# Designing a minibinder against a PaaI family thioesterase

The binder covers a surface of a PaaI family thioesterase from Pseudomonadota where an exposed β-strand edge runs beside a largely hydrophobic helix, with loops at either end. In the 85-residue starting design, the binder's first strand pairs with that edge and its first helix lies against the target helix. All structures and effects described here come from computational prediction, and none has been measured.

Target sequence: ARRDAGAAGLCTAGGILHGGAYMAFADTLGAVGTVMSLAKGQSTTTTGSSTKFIRGAPVGSTVTGHSVALHRGRRTHVWQTEVRNAEGKLCAVVTQTQLVMGAA

Starting binder sequence: QERITIDASMGLITTMKINDGTAVFYIPLPASVDEDTFERIAKILEEAAKKHRFTVEMSEEEVEVIDKKDGKLIPARVLYVTWKQ

Folding the sequences together gives this model.
């Protein structure tokens, strides 16, 4: 069904949650992964993020996120998160850079 | 009741169920994770919710999870997270 050809101010029902939830989900997984590698007194923040949306997931469905560290340096960790639907099909790929801060 | 699977060697795996206005997911952590690290993770989940303008509810449970590597049950601390628009 057509949602809103040309309706500039209209969001889809649950639209921000669909896209925003994917972004929040992936951002969270990369940050969590980074924190598990940090020394006491260090912290992390996201300094860059890139998302490729491939397929939407319907409301009520389950998606799986799998985050893998592509790089773990002293100052920078890079994470890639793949989000897949219940059929295993790729829905989104997120790459994010986590800055490691503190003690130095 | 279906058990949670963990892949501690490769990274972080979790699932999220998205309903209208609500996202429910979990963060499974090995039982060996110290309290400081656990608190930092909880803070990250709260800050992510705030950043995206969700409210957040969290609960914690110690449960046995399946280690994906060998299929064995291991103890874990699982944070259950609800983000609500």
């Amino acid at each position: 069904a057509r949602r809103d050809a040309g309706a500039a101010g209209l969001c889809t029902a649950g639209g921000i949650l669909h896209g925003g939830a994917y972004m929040a989900f992936a951002d969270t997984l990369g940050a969590v992964g980074t924190v598990m590698s940090l020394a006491k007194g260090q912290s992390t923040t996201t300094t860059g993020s890139s998302t490729k949306f491939i397929r939407g997931a319907p409301v009520g469905s389950t998606v799986t996120g799998h985050s893998v560290a592509l790089h773990r340096g002293r100052r920078t960790h890079v994470w890639q998160t793949e989000v897949r639907n219940a059929e295993g099909k790729l829905c989104a790929v997120v790459t994010q850079t986590q800055l490691v801060m503190g003690a130095a | 009741q279906e058990r949670i699977t963990i892949d501690a060697s490769m990274g972080l795996i979790t699932t999220m169920k998205i309903n209208d206005g609500t996202a429910v997911f979990y963060i499974p952590l090995p039982a060996s994770v110290d309290e400081d690290t656990f608190e930092r993770i909880a803070k990250i989940l709260e800050e992510a919710a705030k950043k995206h303008r969700f409210t957040v509810e969290m609960s914690e449970e110690e449960v046995e999870v399946i280690d994906k590597k060998d299929g064995k049950l291991i103890p874990a601390r699982v944070l259950y997270v609800t983000w609500k628009q």

## 1. L12P and I18L

Predicted affinity for the target after L12P and I18L is reduced relative to the starting design. Both sit in the binder's first strand. P12 keeps the backbone hydrogen bond to target S67 and the contact with target L29, but trades target V32 for G33. L18 keeps its backbone bonds to target G60 and S61 while losing target L17. Proline generally suits strands poorly and leucine lacks isoleucine's β-branching, so either could be responsible. The starting design remains the current lead.

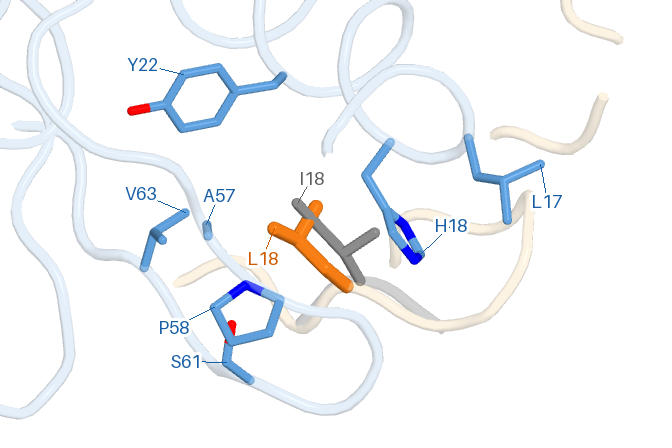
I18L near target L17, A57, S61 and V63, with the old side chain in gray, the new one in orange and target residues in blue. Here and below, any dashes link polar atoms that lie close in one sampled model; the text counts only contacts that most of the models share.

## 2. T37K

Against the current lead, the T37K candidate wins on predicted affinity. T37, in the binder's first helix, only grazes target V35 and M36. Lysine rests against both and hydrogen bonds to the backbone of target M36 and L38. Its long aliphatic stem probably covers the hydrophobic surface while its amine reaches the carbonyls exposed where the target helix ends. T37K is carried forward.

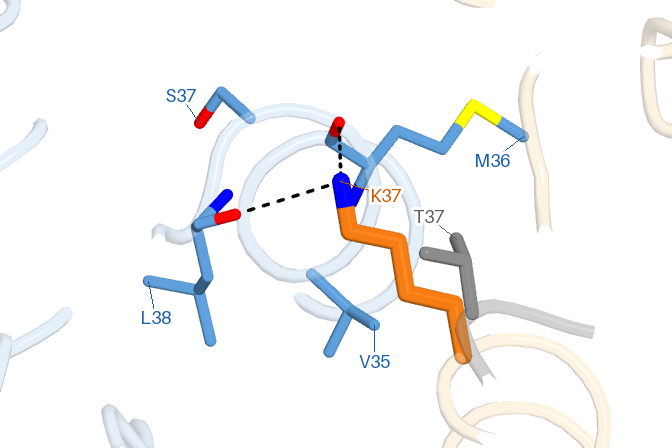
T37K beside target V35, M36, S37 and L38.

## 3. I18M, I41Y and L45Y

With I18M, I41Y and L45Y in place, the binder is predicted to underperform the current lead by a wide margin. Beforehand, binder I18 contacts target L17 and V63, while on the binder helix I41 meets target V32 and V35, and L45 meets target T28. The candidate cannot be placed reliably on the target, so its contacts are unknown. The tyrosines may be too bulky to fit between the helices, but their effect cannot be separated from that of I18M. None is kept.

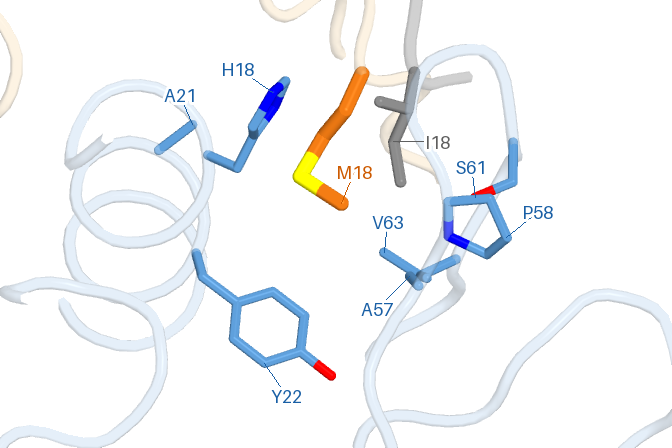
I18M with target H18, A21, Y22, A57 and V63.

## 4. F25Y

With F25Y, binding is expected to stay about level with the current lead. This residue in the binder's second strand lies against the target's own F25, and tyrosine preserves that contact. The aromatic ring appears to do the work, with little contribution from the hydroxyl. The binder keeps phenylalanine.

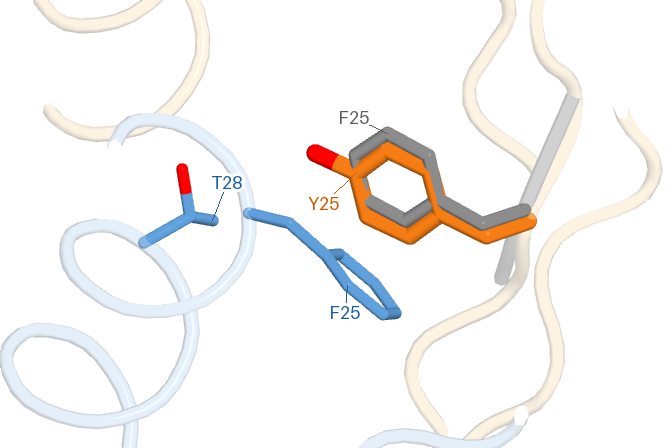
Binder F25Y beside target F25 and T28.

## 5. T14N, D20M and G21S

The candidate carrying T14N, D20M and G21S is predicted to bind less strongly. Binder T14, in the middle of the pairing strand, contacts target F25 and L29 and bonds to the backbone of target G65. The candidate adopts a different pose, in which N14 only brushes target V59. Binder loop positions 20 and 21 lose their faint contacts with target V59 and L10. Losing a strand-favoring threonine may undo the pairing, although the loop mutations could also contribute. All three are dropped.

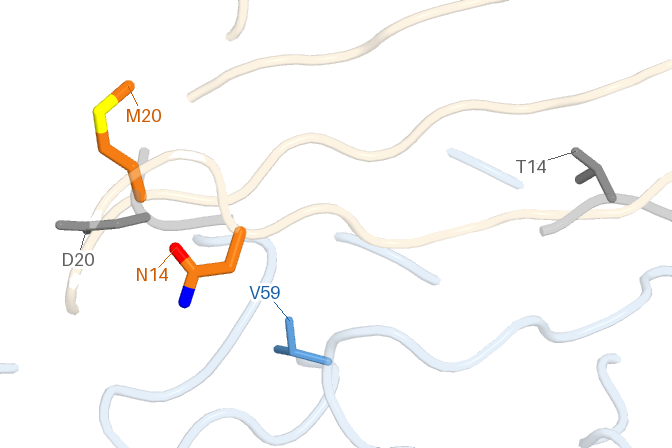
T14N and D20M with target V59, the old binder overlaid on the new pose.

## 6. M10Y

As modelled, M10Y is essentially a non-event for binding. With either side chain, this binder loop residue makes a backbone hydrogen bond to target A69. The ring finds no additional partner, which probably explains the lack of effect. The current lead is unchanged.

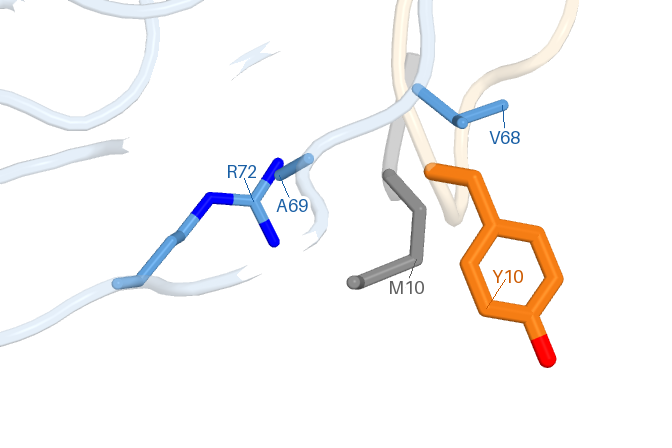
M10Y near target V68, A69 and R72.

## 7. G11N and R40M

Predicted affinity after G11N and R40M is improved. In the loop before the pairing strand, binder G11 only skims target S67, V68 and W79, whereas N11 settles against V68. On the binder helix, R40 hydrogen bonds to the backbone of target Q42, and M40 exchanges that bond for hydrophobic contact with target V35 and L38. Binder I18 also gains target V59. Both mutations add packing, so either or both may account for the gain, and both are carried forward.

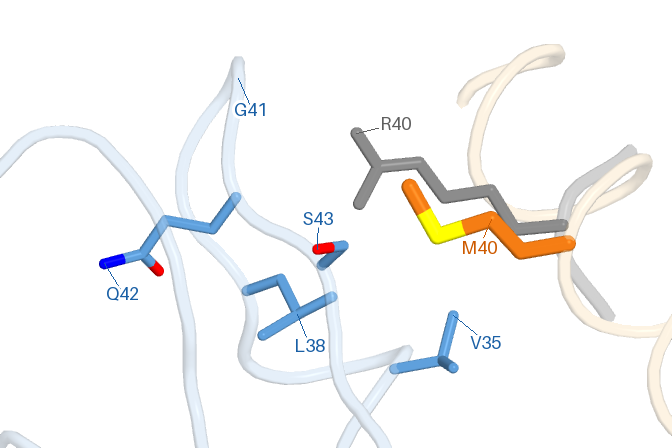
R40M with target V35, L38 and Q42.

## 8. I18W and K37Y

The I18W and K37Y candidate loses heavily to the current lead on predicted affinity. Binder W18 retains the backbone bonds to target G60 and S61 but trades target V63 for A21. Binder Y37 reaches target K40 and still bonds to the backbone of target L38, yet gives up lysine's packing against target V35, M36 and L38 and its bond to M36. The rigid rings may fit these sites poorly, though neither is tested alone. Neither is kept.

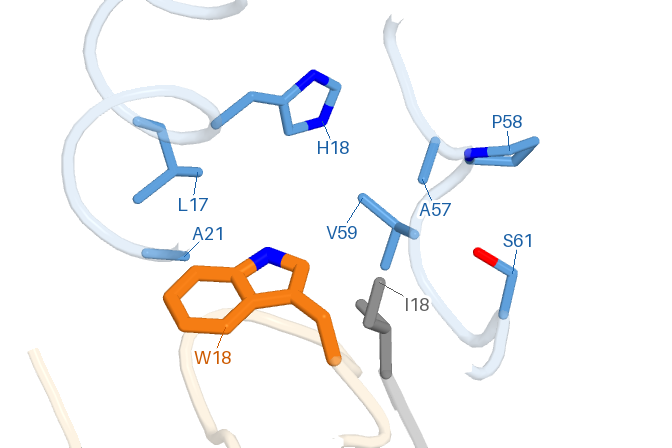
I18W among target L17, A21, A57, V59 and S61.

## 9. K17S, L29M and I41W

With K17S, L29M and I41W in place, the binder falls far short of the current lead in predicted binding. In the pairing strand, S17 loses lysine's hydrogen bond to the backbone of target G60. In the second strand, M29 loses leucine's contact with target M36. Binder W41 keeps target V32 and V35 and adds M36, while binder K37 stops packing against that methionine. Tryptophan may crowd its neighbors, but the cost could lie with any of the mutations. All are discarded.

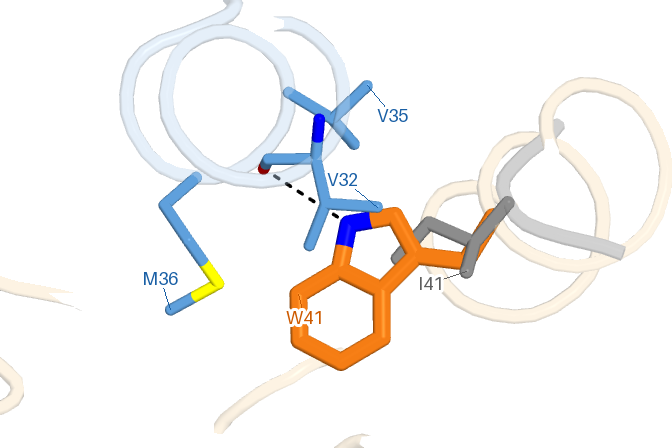
I41W against target V32, V35 and M36.

## 10. I18S and K37Y

Once I18S and K37Y are introduced, binding is expected to decrease sharply relative to the current lead. Binder I18 sits among target L17, V59 and V63, but S18 has no lasting contact, and binder Y37 retains only target V35. The pose shifts, with binder I6 replacing L12 as the backbone partner of target S67. Serine is plausibly too small and polar to anchor the strand's end, although K37Y may share the blame. The current lead stands.

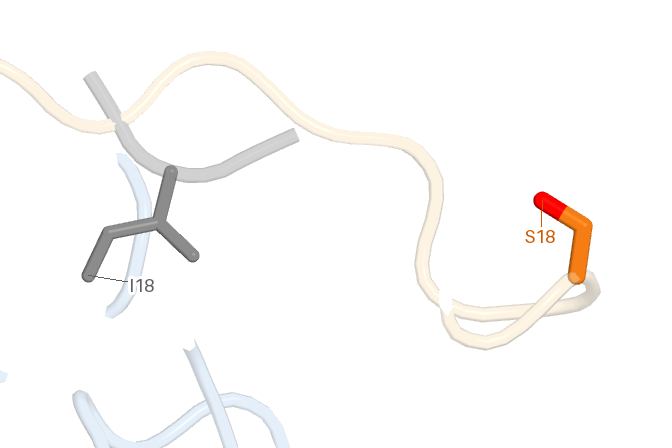
I18S with the old binder overlaid on the new pose and no target residue near enough to draw.

## 11. M10G, L12V and D20E

The candidate with M10G, L12V and D20E is predicted to bind more strongly. In the current lead, binder M10 has only glancing contact with target R72 and W79, whereas G10 hydrogen bonds to R72 through its backbone. Binder D7 also gains a bond to target H66. Binder V12 preserves leucine's contacts with target L29, V32 and S67, and binder E20, like aspartate, hardly reaches target V59. Glycine may let the loop settle and valine may favor the strand, but their contributions are not isolated. All three are carried forward.

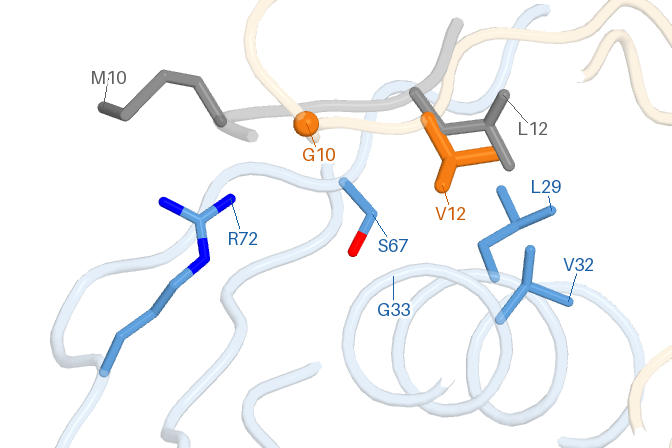
L12V and M10G with target L29, V32, S67 and R72.

## 12. N19G and I44A

Judging by the prediction, N19G with I44A is a gain for binding. Binder loop position 19 stays at the fringe of target C11 and V59. On the binder helix, I44 contacts target T28 and A31, while A44 merely grazes target V35. Elsewhere, binder I18 gains target S61, binder F25 gains target T28, and binder V12 moves from target V32 to M36, which binder P30 and V33 leave. These contacts do not clearly explain the improvement, though smaller residues may let the binder seat differently. Both mutations join the current lead.

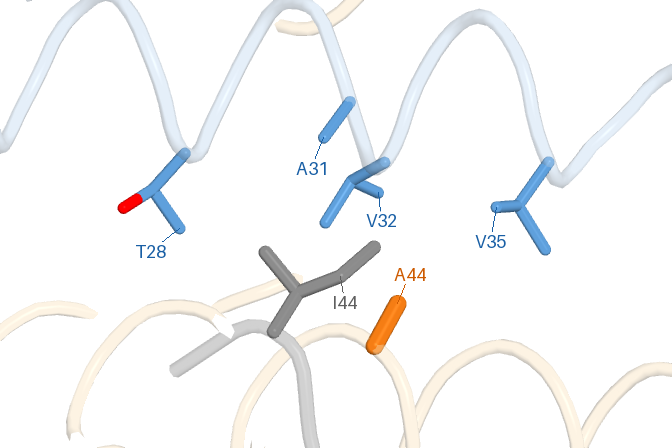
I44A facing target T28, A31, V32 and V35.

## 13. I13L

Predicted affinity after I13L is about unchanged. In the pairing strand, binder I13 contacts target T64 and H66, while L13 keeps only H66. The hydrogen bond from binder T15 to target T64 also disappears, suggesting that these T64 contacts contribute little. Isoleucine stays.

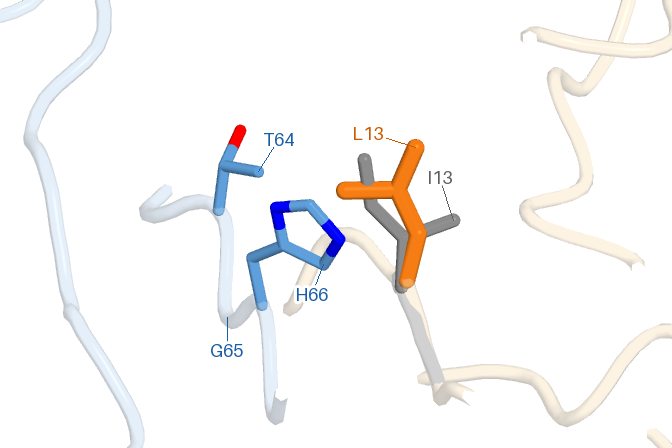
I13L alongside target T64, G65 and H66.

## 14. M16I, L29F and F54L

Against the current lead, the M16I, L29F and F54L candidate loses badly on computed affinity. Binder I16 keeps methionine's contacts with target F25 and V63, and binder loop residue 54 still meets target L10. Binder F29 lies against target V32 and M36, where leucine only brushes M36. The pairing strand, however, loses contacts: V12 with target M36, I13 with target T64, and T14 with target F25. Added bulk against the target helix may loosen the strand, but no single mutation can be blamed. None is kept.

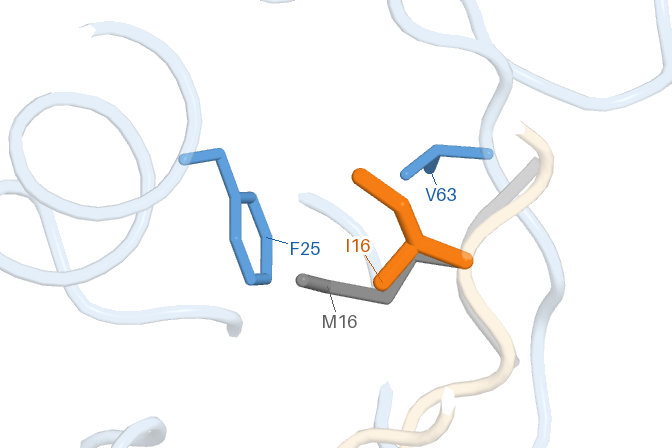
M16I beside target F25 and V63.

## 15. G19S

With G19S in place, the binder is predicted to underperform the current lead. Neither residue makes much contact from this loop: glycine skims target C11 and V59, and serine skims target L10, V59 and G60. Neighboring binder I18, however, loses packing against target V59, S61 and V63 while gaining target L10. Glycine's backbone freedom probably helps seat I18, and G19 is retained.

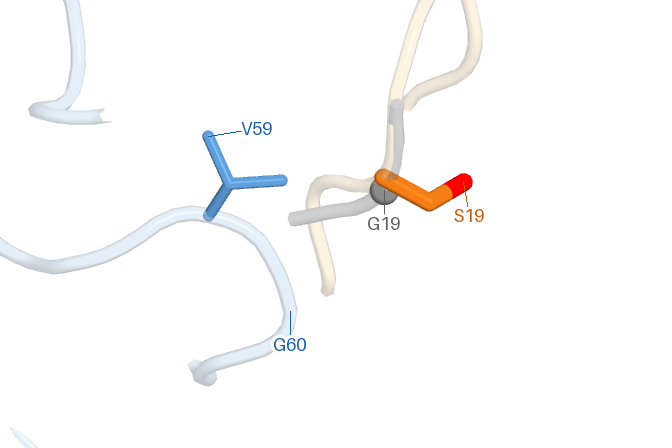
G19S near target V59 and G60.

## 16. G10A, I18E and F25L

After G10A, I18E and F25L, binding is expected to fall far below that of the current lead. Binder E18 loses isoleucine's packing and its backbone bonds to target G60 and S61. The pose shifts, taking binder position 10 from target R72 to target F25 and V63, while binder L25 retains target F25 and T28. A charge is probably unwelcome in the hydrophobic site that I18 fills, although the other mutations may contribute. All three are dropped.

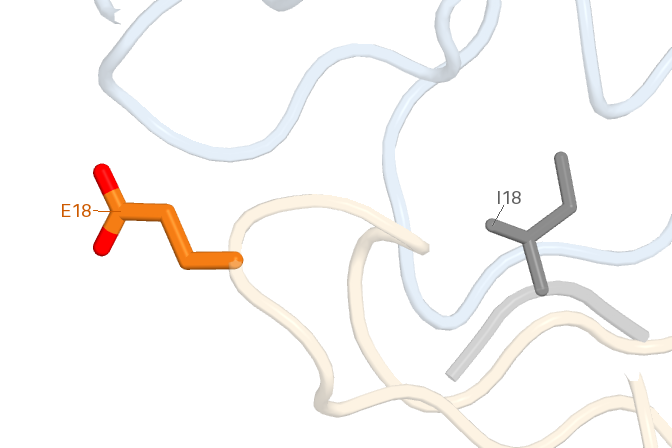
I18E with the old binder superposed on the new pose and no target residue within drawing range.

## The best design

The best design is candidate 12, which carries M10G, G11N, L12V, N19G, D20E, T37K, R40M and I44A. It is predicted to bind far better than the starting design, and its interface is modelled with confidence.

Final binder sequence: QERITIDASGNVITTMKIGEGTAVFYIPLPASVDEDKFEMIAKALEEAAKKHRFTVEMSEEEVEVIDKKDGKLIPARVLYVTWKQ

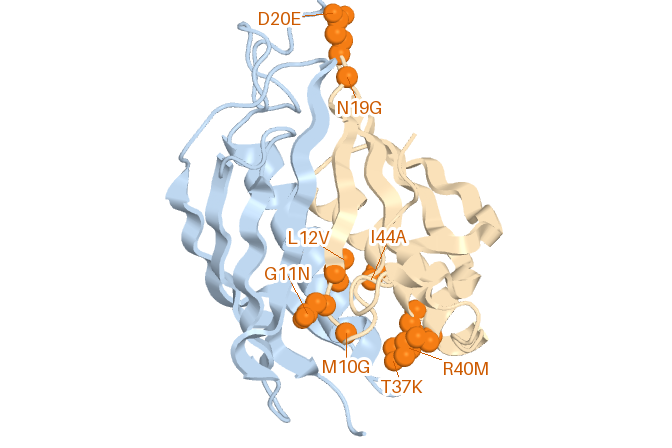
The whole final complex, with the target in pale blue, the binder in pale orange and side chains that differ from the start as orange spheres.

## What this target wants from a binder

The predictions favor a strand that pairs with the target's exposed edge, with binder V12, T14, M16 and I18 bonding to the backbone of target S67, G65, V63, and G60 and S61, respectively. Medium-sized, mostly β-branched side chains suit these positions. Binder I18 appears to anchor the end among target L17, A57, V59 and V63. Every candidate that replaces it fares worse, although each also carries other mutations. In the flanking binder loops, glycine is preferred to serine at 19, and G10 and N11, both adopted alongside other mutations, hydrogen bond to target R72.

On the binder helix, the clearest predicted gain from a single mutation is lysine at 37, which reaches the backbone at the end of the target helix. Methionine at 40, against target V35 and L38, and alanine at 44 belong to favored combinations. Elsewhere in the binder, tyrosine is tolerated at 25 and leucine at 13.

The predictions argue against combinations that put proline at binder position 12, asparagine at 14, or a polar, charged or oversized residue at 18. They also disfavor those that add aromatic bulk at binder positions 29, 37, 41 or 45, facing the target helix.